The target was pyridoxal phosphate homeostasis protein from Pseudomonadota.

Target sequence: MLLKISFQLINSKSVTTINLEENLLRVKKEIERCAVISGRDANSVKLITVSKTRSLEEVEAVVALGQSCLGENTVQDAMTKIPHFSSQDMEWHFIGHLQSKKAGKLPGYFQWIHSIDSIKLAKKLSSALSSHSKNSVLNCLIQVNVSDEATKSGLQLDEVETFLQEVLQYDLPCLRWRGLMTIGVRSNEEKTRHAFSQLRELQQACNKQFHLENFDQLSMGMSGDYCLAIEEGATMVRVGTSIFGERS

Starting minibinder sequence: MTKEEMIQEIADYIAEEQPDGARDTVEDFLDDVADVERDAGSISREEYEDRLRKALANFLWDQILE

Computed backbone of the complex, before any changes:
């Protein structure tokens, strides 16, 4: 009985820990490899570990493996996790759609948002951050739709210049405009690479036109295409499935 | 897109994917639809349909696996 119980406990922990650790190391090494073959510093790409829909136990496991940069899609899911890490130096990224009425839920919990695509949301976030603390800072990426499908979320490529001009005119405190985000397209390698290059070119044009300090981030690339995205200049990749495995 | 078509797309997604976090994003989606319906008498048909399409796009966006 004692040997059987001990064997079950050892095997359960070993299998879970080995798979997760092996997956994480593989993803980190592949990111570094993709950066180097692209002529970039091996450490030039930030891994955002996407924890949406993962259990607190799974998140605790990746944090124990040294991951402190995590991505979440909803306030509701994130709040089942974030409070459990209050004693740690965590970097939480909001990567899903944020309703303007929930903007007040981000201050003190998130350091990044990738999904800004309206001036209303930007204004609500600025107000919420200012009310929380005058020293509050939220790093902001503008979400861009690089697909031919009007049904996809994000600003169209030709809308981003006008959006930036308008938000900069409002002078929204506590927001730092750091760059662009896209999900990209589900297509062949050539179209996928082209979509990522369009985002890079747009970010460079916006940076040149508006003389923005630190508008230098490209959040693009996921489990299926992050190496292509890195080759096209991604500075952040969002990986969940390749680390945690398929959901059941 | 009609409300019925939108409901069918969400139902098809849930039946096929069954993600653990779908409840939260369905709640947000239904809240967005309620906002559109509240305004329906004061906006054009085109604006009504566009806002519903965007609400669906935002919901589907949140379902994409990284």
């Amino acid at each position: 009985m004692l040997l059987k119980i001990s064997f079950q406990l050892i095997n359960s922990k070993s299998v879970t820990t080995i798979n997760l650790e092996e997956n994480l190391l593989r993803v980190k090494k592949e990111i570094e490899r993709c950066a180097v073959i692209s002529g970039r510093d091996a450490n030039s790409v930030k891994l955002i570990t996407v924890s949406k829909t993962r259990s607190l136990e799974e998140v605790e496991a990746v944090v124990a493996l040294g991951q402190s940069c995590l991505g979440e899609n909803t306030v509701q899911d994130a709040m089942t996790k974030i409070p459990h890490f209050s004693s740690q130096d965590m970097e939480w990224h909001f990567i899903g759609h944020l309703q303007s009425k929930k903007a007040g839920k981000l201050p003190g919990y998130f350091q990044w948002i990738h999904s800004i695509d309206s001036i209303k949301l930007a204004k609500k976030l600025s107000s919420a951050l200012s009310s929380h603390s005058k020293n509050s800072v939220l790093n902001c990426l503008i979400q861009v739709n690089v697909s031919d499908e009007a049904t996809k979320s994000g600003l169209q490529l030709d809308e981003v210049e006008t959006f930036l001009q308008e938000v900069l005119q409002y002078d929204l405190p506590c927001l730092r405009w750091r760059g662009l985000m896209t999900i990209g397209v589900r297509s062949n390698e050539e179209k996928t690479r082209h979509a990522f290059s369009q985002l890079r070119e747009l970010q460079q044009a916006c940076n040149k036109q508006f003389h923005l300090e630190n508008f230098d981030q490209l959040s693009m690339g996921m489990s299926g295409d992050y190496c292509l995205a890195i080759e096209e200049g991604a500075t952040m990749v969002r990986v969940g499935t390749s680390i945690f495995g398929e959901r059941s | 897109m009609t409300k019925e078509e939108m409901i069918q797309e969400i139902a098809d997604y849930i039946a096929e994917e069954q993600p653990d976090g779908a409840r939260d994003t369905v709640e947000d989606f239904l809240d967005d639809v309620a906002d559109v319906e509240r305004d329906a008498g004061s906006i054009s048909r085109e604006e009504y349909e566009d806002r519903l399409r965007k609400a669906l796009a935002n919901f589907l966006w949140d379902q994409i696996l990284e």

All structures and binding outcomes described here were computed, not measured.

The first design changed binder aspartate 28 to alanine. In helix 2, the aspartate had hydrogen-bonded to target Gln76 and Gln99 and formed a salt bridge with Lys102. Introducing alanine was predicted to lower binding sharply. No reliable pose emerged, plausibly because a methyl group could not replace the carboxylate's polar interactions.

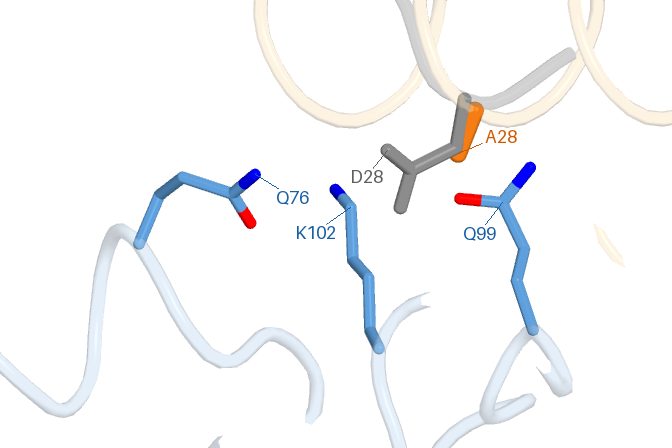
Aspartate 28 to alanine, with the old side chain gray, the new one orange, and target Gln76, Gln99 and Lys102 blue. In every panel, a dashed line is a polar contact in that particular model; only those that persist from model to model count as bonds in the text.

In helix 3, binder arginine 53 to tyrosine replaced a residue that hydrogen-bonded to the backbone of target Ala150 and rested against Thr151. The prediction was that binding went down. The complex could not be modelled with confidence; perhaps a rigid ring lacked arginine's flexible reach.

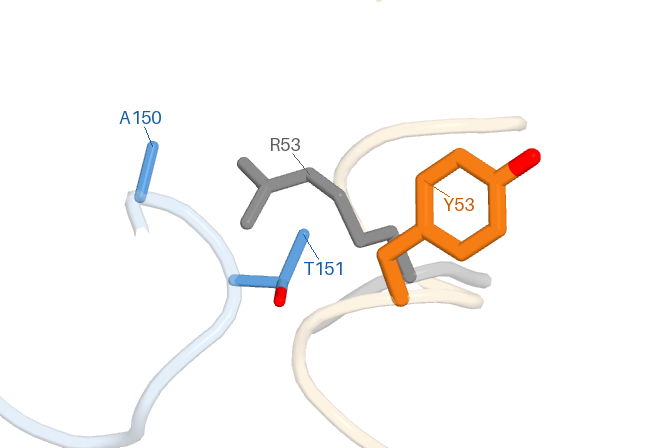
Arginine 53 to tyrosine, with target Ala150 and Thr151.

Binder aspartate 28 to valine again altered the partner of target Gln76, Gln99 and Lys102. Predicted affinity was reduced relative to the start, still the running best. The pose was uncertain, and the losses with both nonpolar residues suggested a need for charge or hydrogen bonding here.

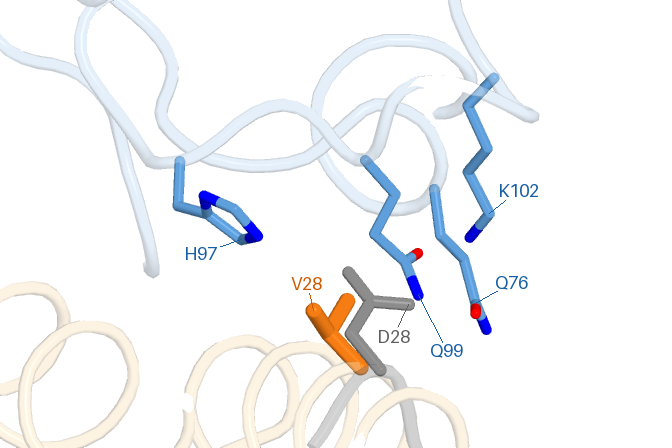
Aspartate 28 to valine, with target Gln76, His97, Gln99 and Lys102.

Binder aspartate 20 to proline changed a loop residue that only grazed target Thr53. Introducing proline was predicted to raise binding, and this design became the running best. Pro20 nestled against target Thr53 and Arg247, although binder Asp24 lost its hydrogen bond to the backbone of target Asp77. The ring probably added packing surface while stiffening the loop.

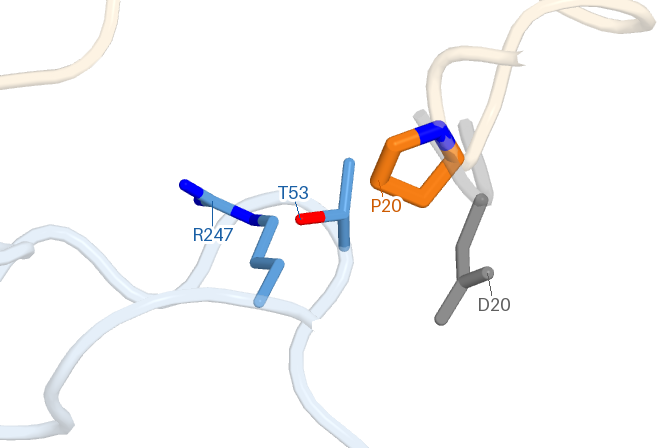
Aspartate 20 to proline, with target Thr53 and Arg247.

Next came binder glycine 21 to alanine, at a loop position that lightly brushed target Thr53. Modelled binding went down. Ala21 pressed against Thr53, but binder Pro20 lost its contacts with target Thr53 and Arg247, and the binder's Asp24 backbone released target Gln76. Glycine's small size or backbone freedom may have let its neighbours settle.

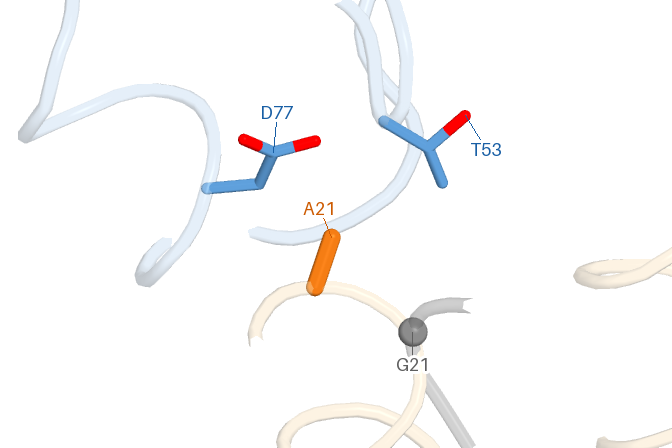
Glycine 21 to alanine, with target Thr53 and Asp77.

Binder tryptophan 61 to threonine removed a large helix 3 ring that lay against target Gly96, Met181 and Ile183. Predicted affinity improved, and the substitution joined Pro20 in the running best. Thr61 still touched Ile183 and hydrogen-bonded to the backbone and side chain of target Ser153. Binder Ala57 and Leu60 gained packing against target Thr151, and binder Asp31 gained a hydrogen bond to target Gln99. A small polar residue apparently let the helix seat better.

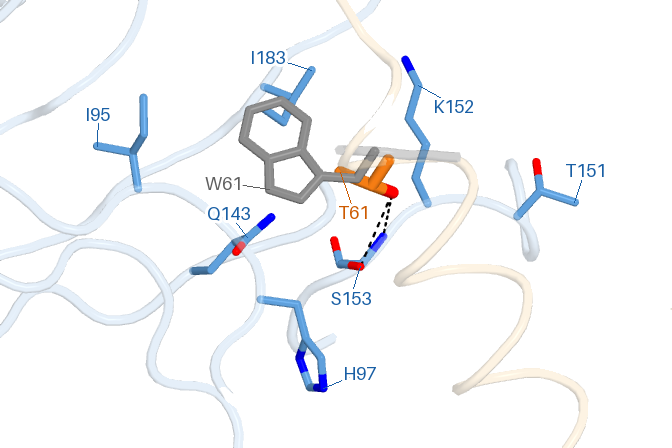
Tryptophan 61 to threonine, with target Ile95, His97, Gln143, Thr151, Lys152, Ser153 and Ile183.

Binder threonine 61 to tyrosine then replaced that partner of target Ser153 and Ile183. Introducing tyrosine was expected to lower binding. It hydrogen-bonded to target Arg238 and the Ile95 backbone but gave up Ser153, while binder Asp31, Leu60 and Glu66 lost contacts. Like tryptophan, the ring may have been too bulky for the best seating.

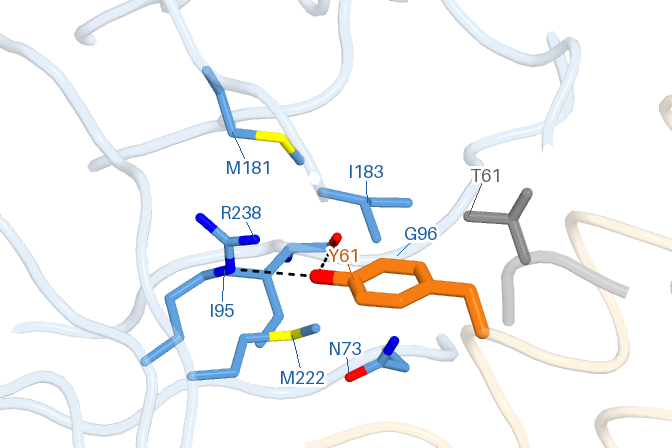
Threonine 61 to tyrosine, with target residues including Ile95, Gly96, Ile183 and Arg238.

Binder alanine 57 to glutamine lengthened a helix 3 side chain lying against target Thr151 and Lys152. The computed call was that binding stayed flat, so alanine was retained. Gln57 preserved the packing and hydrogen-bonded to the backbone of target Ala150, a gain perhaps offset by the cost of ordering a flexible chain.

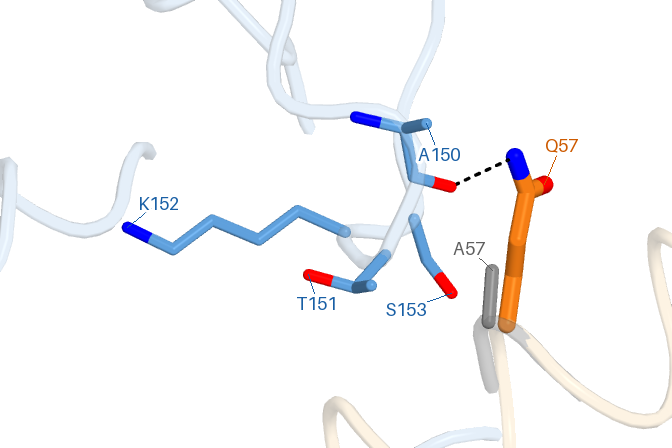
Alanine 57 to glutamine, with target Ala150, Thr151, Lys152 and Ser153.

In helix 2, binder aspartate 24 to leucine replaced a residue that touched and hydrogen-bonded to target Thr74 and Gln76. Modelled affinity was reduced. Leu24 lay against target Gln76 and Asp77 without those bonds, and binder Pro20 lost contact with target Arg247. Hydrophobic packing seemed a poor exchange on this polar patch.

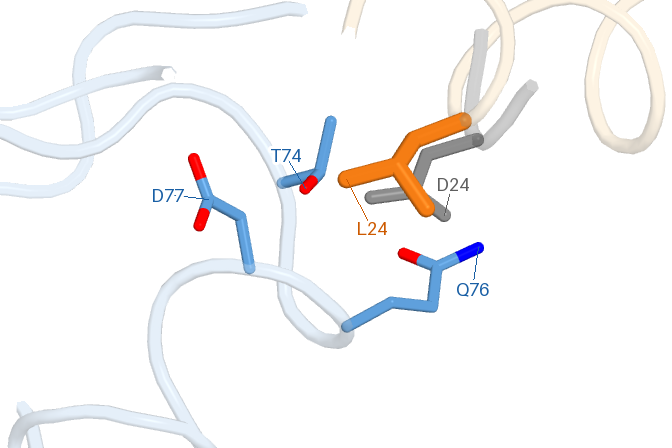
Aspartate 24 to leucine, with target Thr74, Gln76 and Asp77.

Binder alanine 57 to glutamate put a charge where a methyl group had met target Thr151 and Lys152. Introducing it was predicted to lower binding greatly. Glu57 formed a salt bridge with Lys152, but binder Asp31, Leu60 and Thr61 lost contacts with target Gln99, Thr151 and the Ser153 backbone, respectively. Since similarly sized glutamine was tolerated, the charge was the likely cause, perhaps through the cost of shedding water.

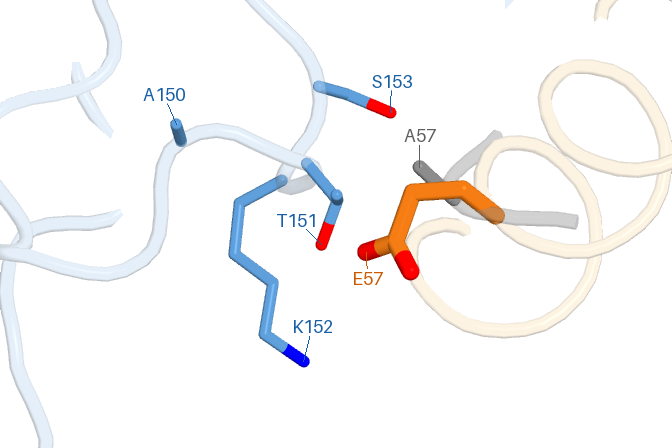
Alanine 57 to glutamate, with target Ala150, Thr151, Lys152 and Ser153.

Binder asparagine 58 to serine shortened a helix 3 residue that hydrogen-bonded to target His97 and Ser153. Predicted binding was flat, and the running best stood. Serine kept these partners, apparently standing in for the amide, although binder Thr61 lost its bond to the Ser153 side chain.

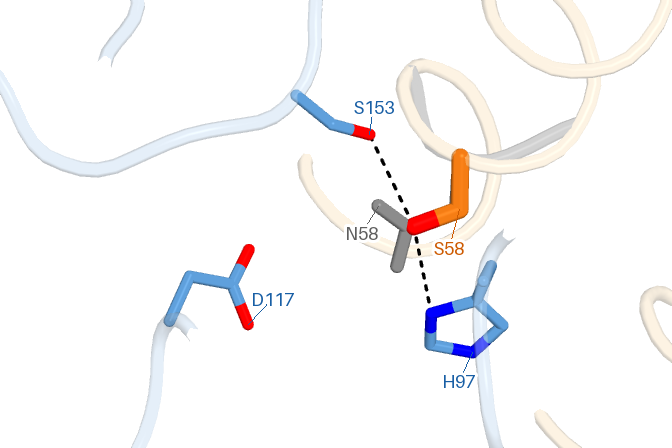
Asparagine 58 to serine, with target His97, Asp117 and Ser153.

Binder isoleucine 10 to valine trimmed a helix 1 residue with no persistent target contact. Computed affinity improved, and Val10 entered the running best. Valine made no lasting contact either, so the interface did not explain the gain.

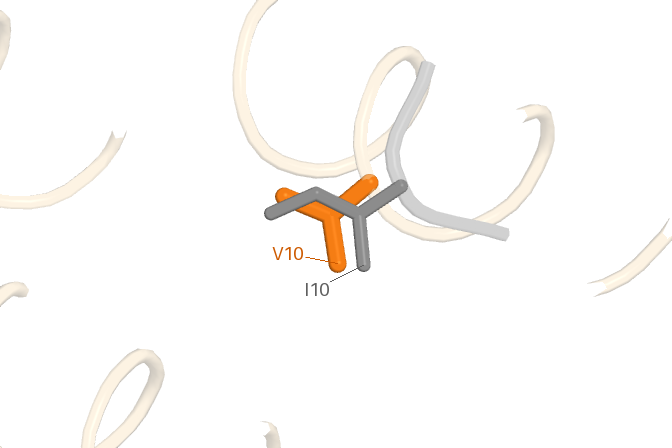
Isoleucine 10 to valine, with no target residue near enough to be drawn.

Binder aspartate 32 to threonine altered a helix 2 residue that touched and hydrogen-bonded to target Gln99. Introducing threonine was predicted to leave binding about the same, and it was not carried forward. The hydrogen bond survived, suggesting that a hydroxyl sufficed.

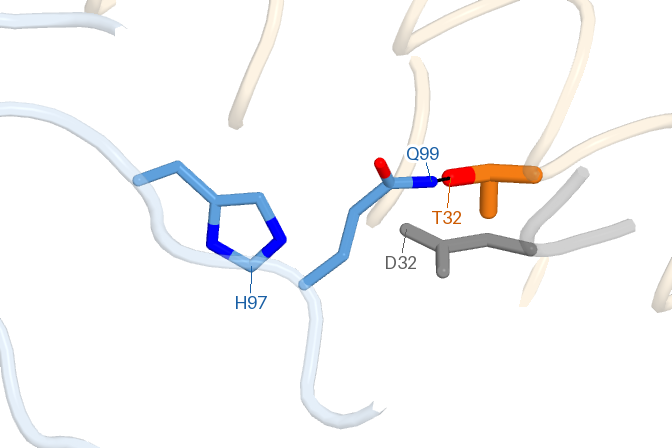
Aspartate 32 to threonine, with target His97 and Gln99.

Binder aspartate 62 to lysine reversed a charge in helix 3. The aspartate had hydrogen-bonded to target Asn73 and the His97 backbone, and through its own backbone to target Lys52. The prediction put binding far down. Lys62 lay against Asn73 and His97 without the side-chain hydrogen bonds, while binder Glu66 lost its salt bridge to target Lys52 and rearranged against target Ser223. A long, positive side chain near Lys52 probably disturbed this network.

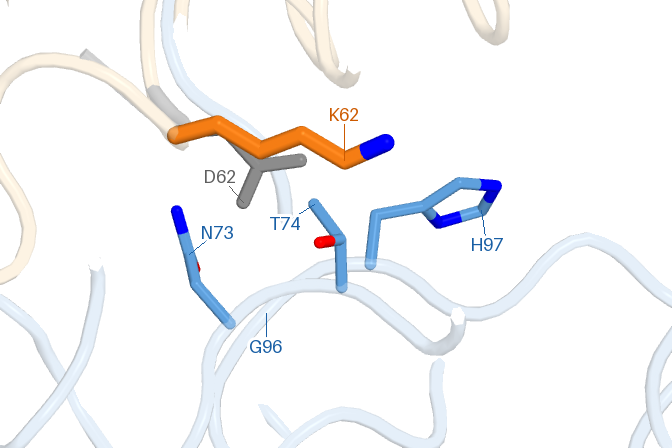
Aspartate 62 to lysine, with target Asn73, Thr74, Gly96 and His97.

Binder proline 20 to aspartate restored the starting residue where the ring had met target Thr53 and Arg247. Expected affinity was reduced. Asp20 held no stable contact, and although binder Leu65 now reached Arg247, this apparently did not make up for proline's packing and rigidity.

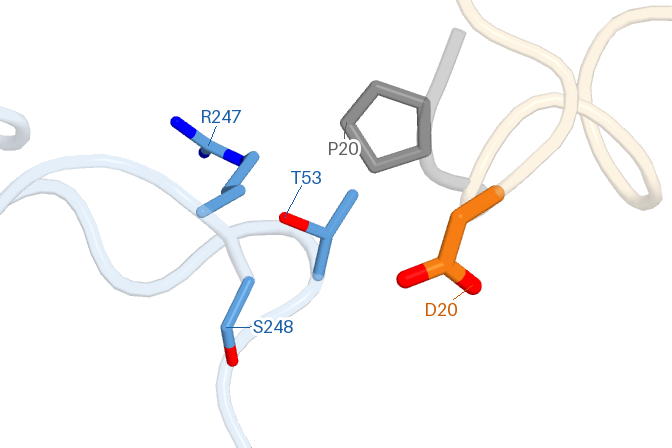
Proline 20 to aspartate, with target Thr53, Arg247 and Ser248.

Binder aspartate 32 to serine shortened the helix 2 partner of target Gln99. Modelled binding was flat, so aspartate stayed. Like threonine, serine kept the hydrogen bond, implying that the charge was dispensable.

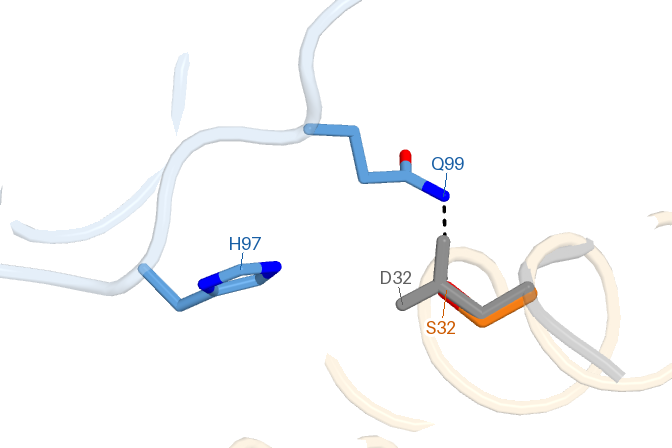
Aspartate 32 to serine, with target His97 and Gln99.

Binder asparagine 58 to glycine removed the side chain that bonded to target His97 and Ser153. Predicted affinity was essentially unchanged, and asparagine was retained. Gly58 reached Ser153 through its backbone, and binder Asp32 picked up His97. Among other shifts, binder Asp35 traded target Lys101 for Lys120. Such rearrangements may have compensated for the missing amide.

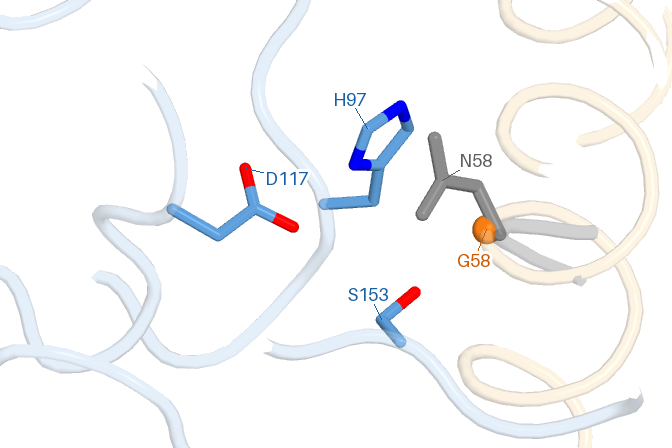
Asparagine 58 to glycine, with target His97, Asp117 and Ser153.

The best design overall combined isoleucine 10 to valine, aspartate 20 to proline and tryptophan 61 to threonine. It was predicted to bind far better than the start, with a confidently modelled interface.

Final sequence: MTKEEMIQEVADYIAEEQPPGARDTVEDFLDDVADVERDAGSISREEYEDRLRKALANFLTDQILE

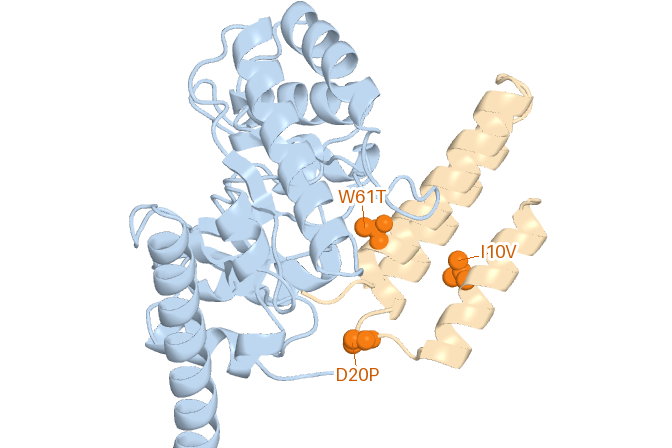
The whole final complex, with the target pale blue, the binder pale orange and the side chains that differ from the start as orange spheres.

The predictions favored an acidic face on binder helix 2, with Asp24 against target Thr74 and Gln76, and Asp28 against target Gln76, Gln99 and Lys102. On helix 3, they favored small, polar Thr61 beside target Ser153 and Ile183, and Asp62 beside target Asn73 and His97. The binder loop did best with Pro20 against target Thr53 and Arg247, followed by Gly21, while binder Val10 helped for reasons the contacts left open.

Binder Asp31 and Asp35 paired with target Lys101, binder Leu60 and Ile64 supplied packing, and binder Glu66 paired with target Lys52, but none of these was varied. Binder position 32 accepted small hydroxyl residues, 57 accepted glutamine, and 58 accepted serine or glycine. The predictions argued against nonpolar residues at 24 or 28, alanine at 21, tyrosine in place of Arg53, aromatic bulk at 61, and especially glutamate at 57 or lysine at 62. New contacts at one position often came with weaker predicted binding when contacts elsewhere were lost.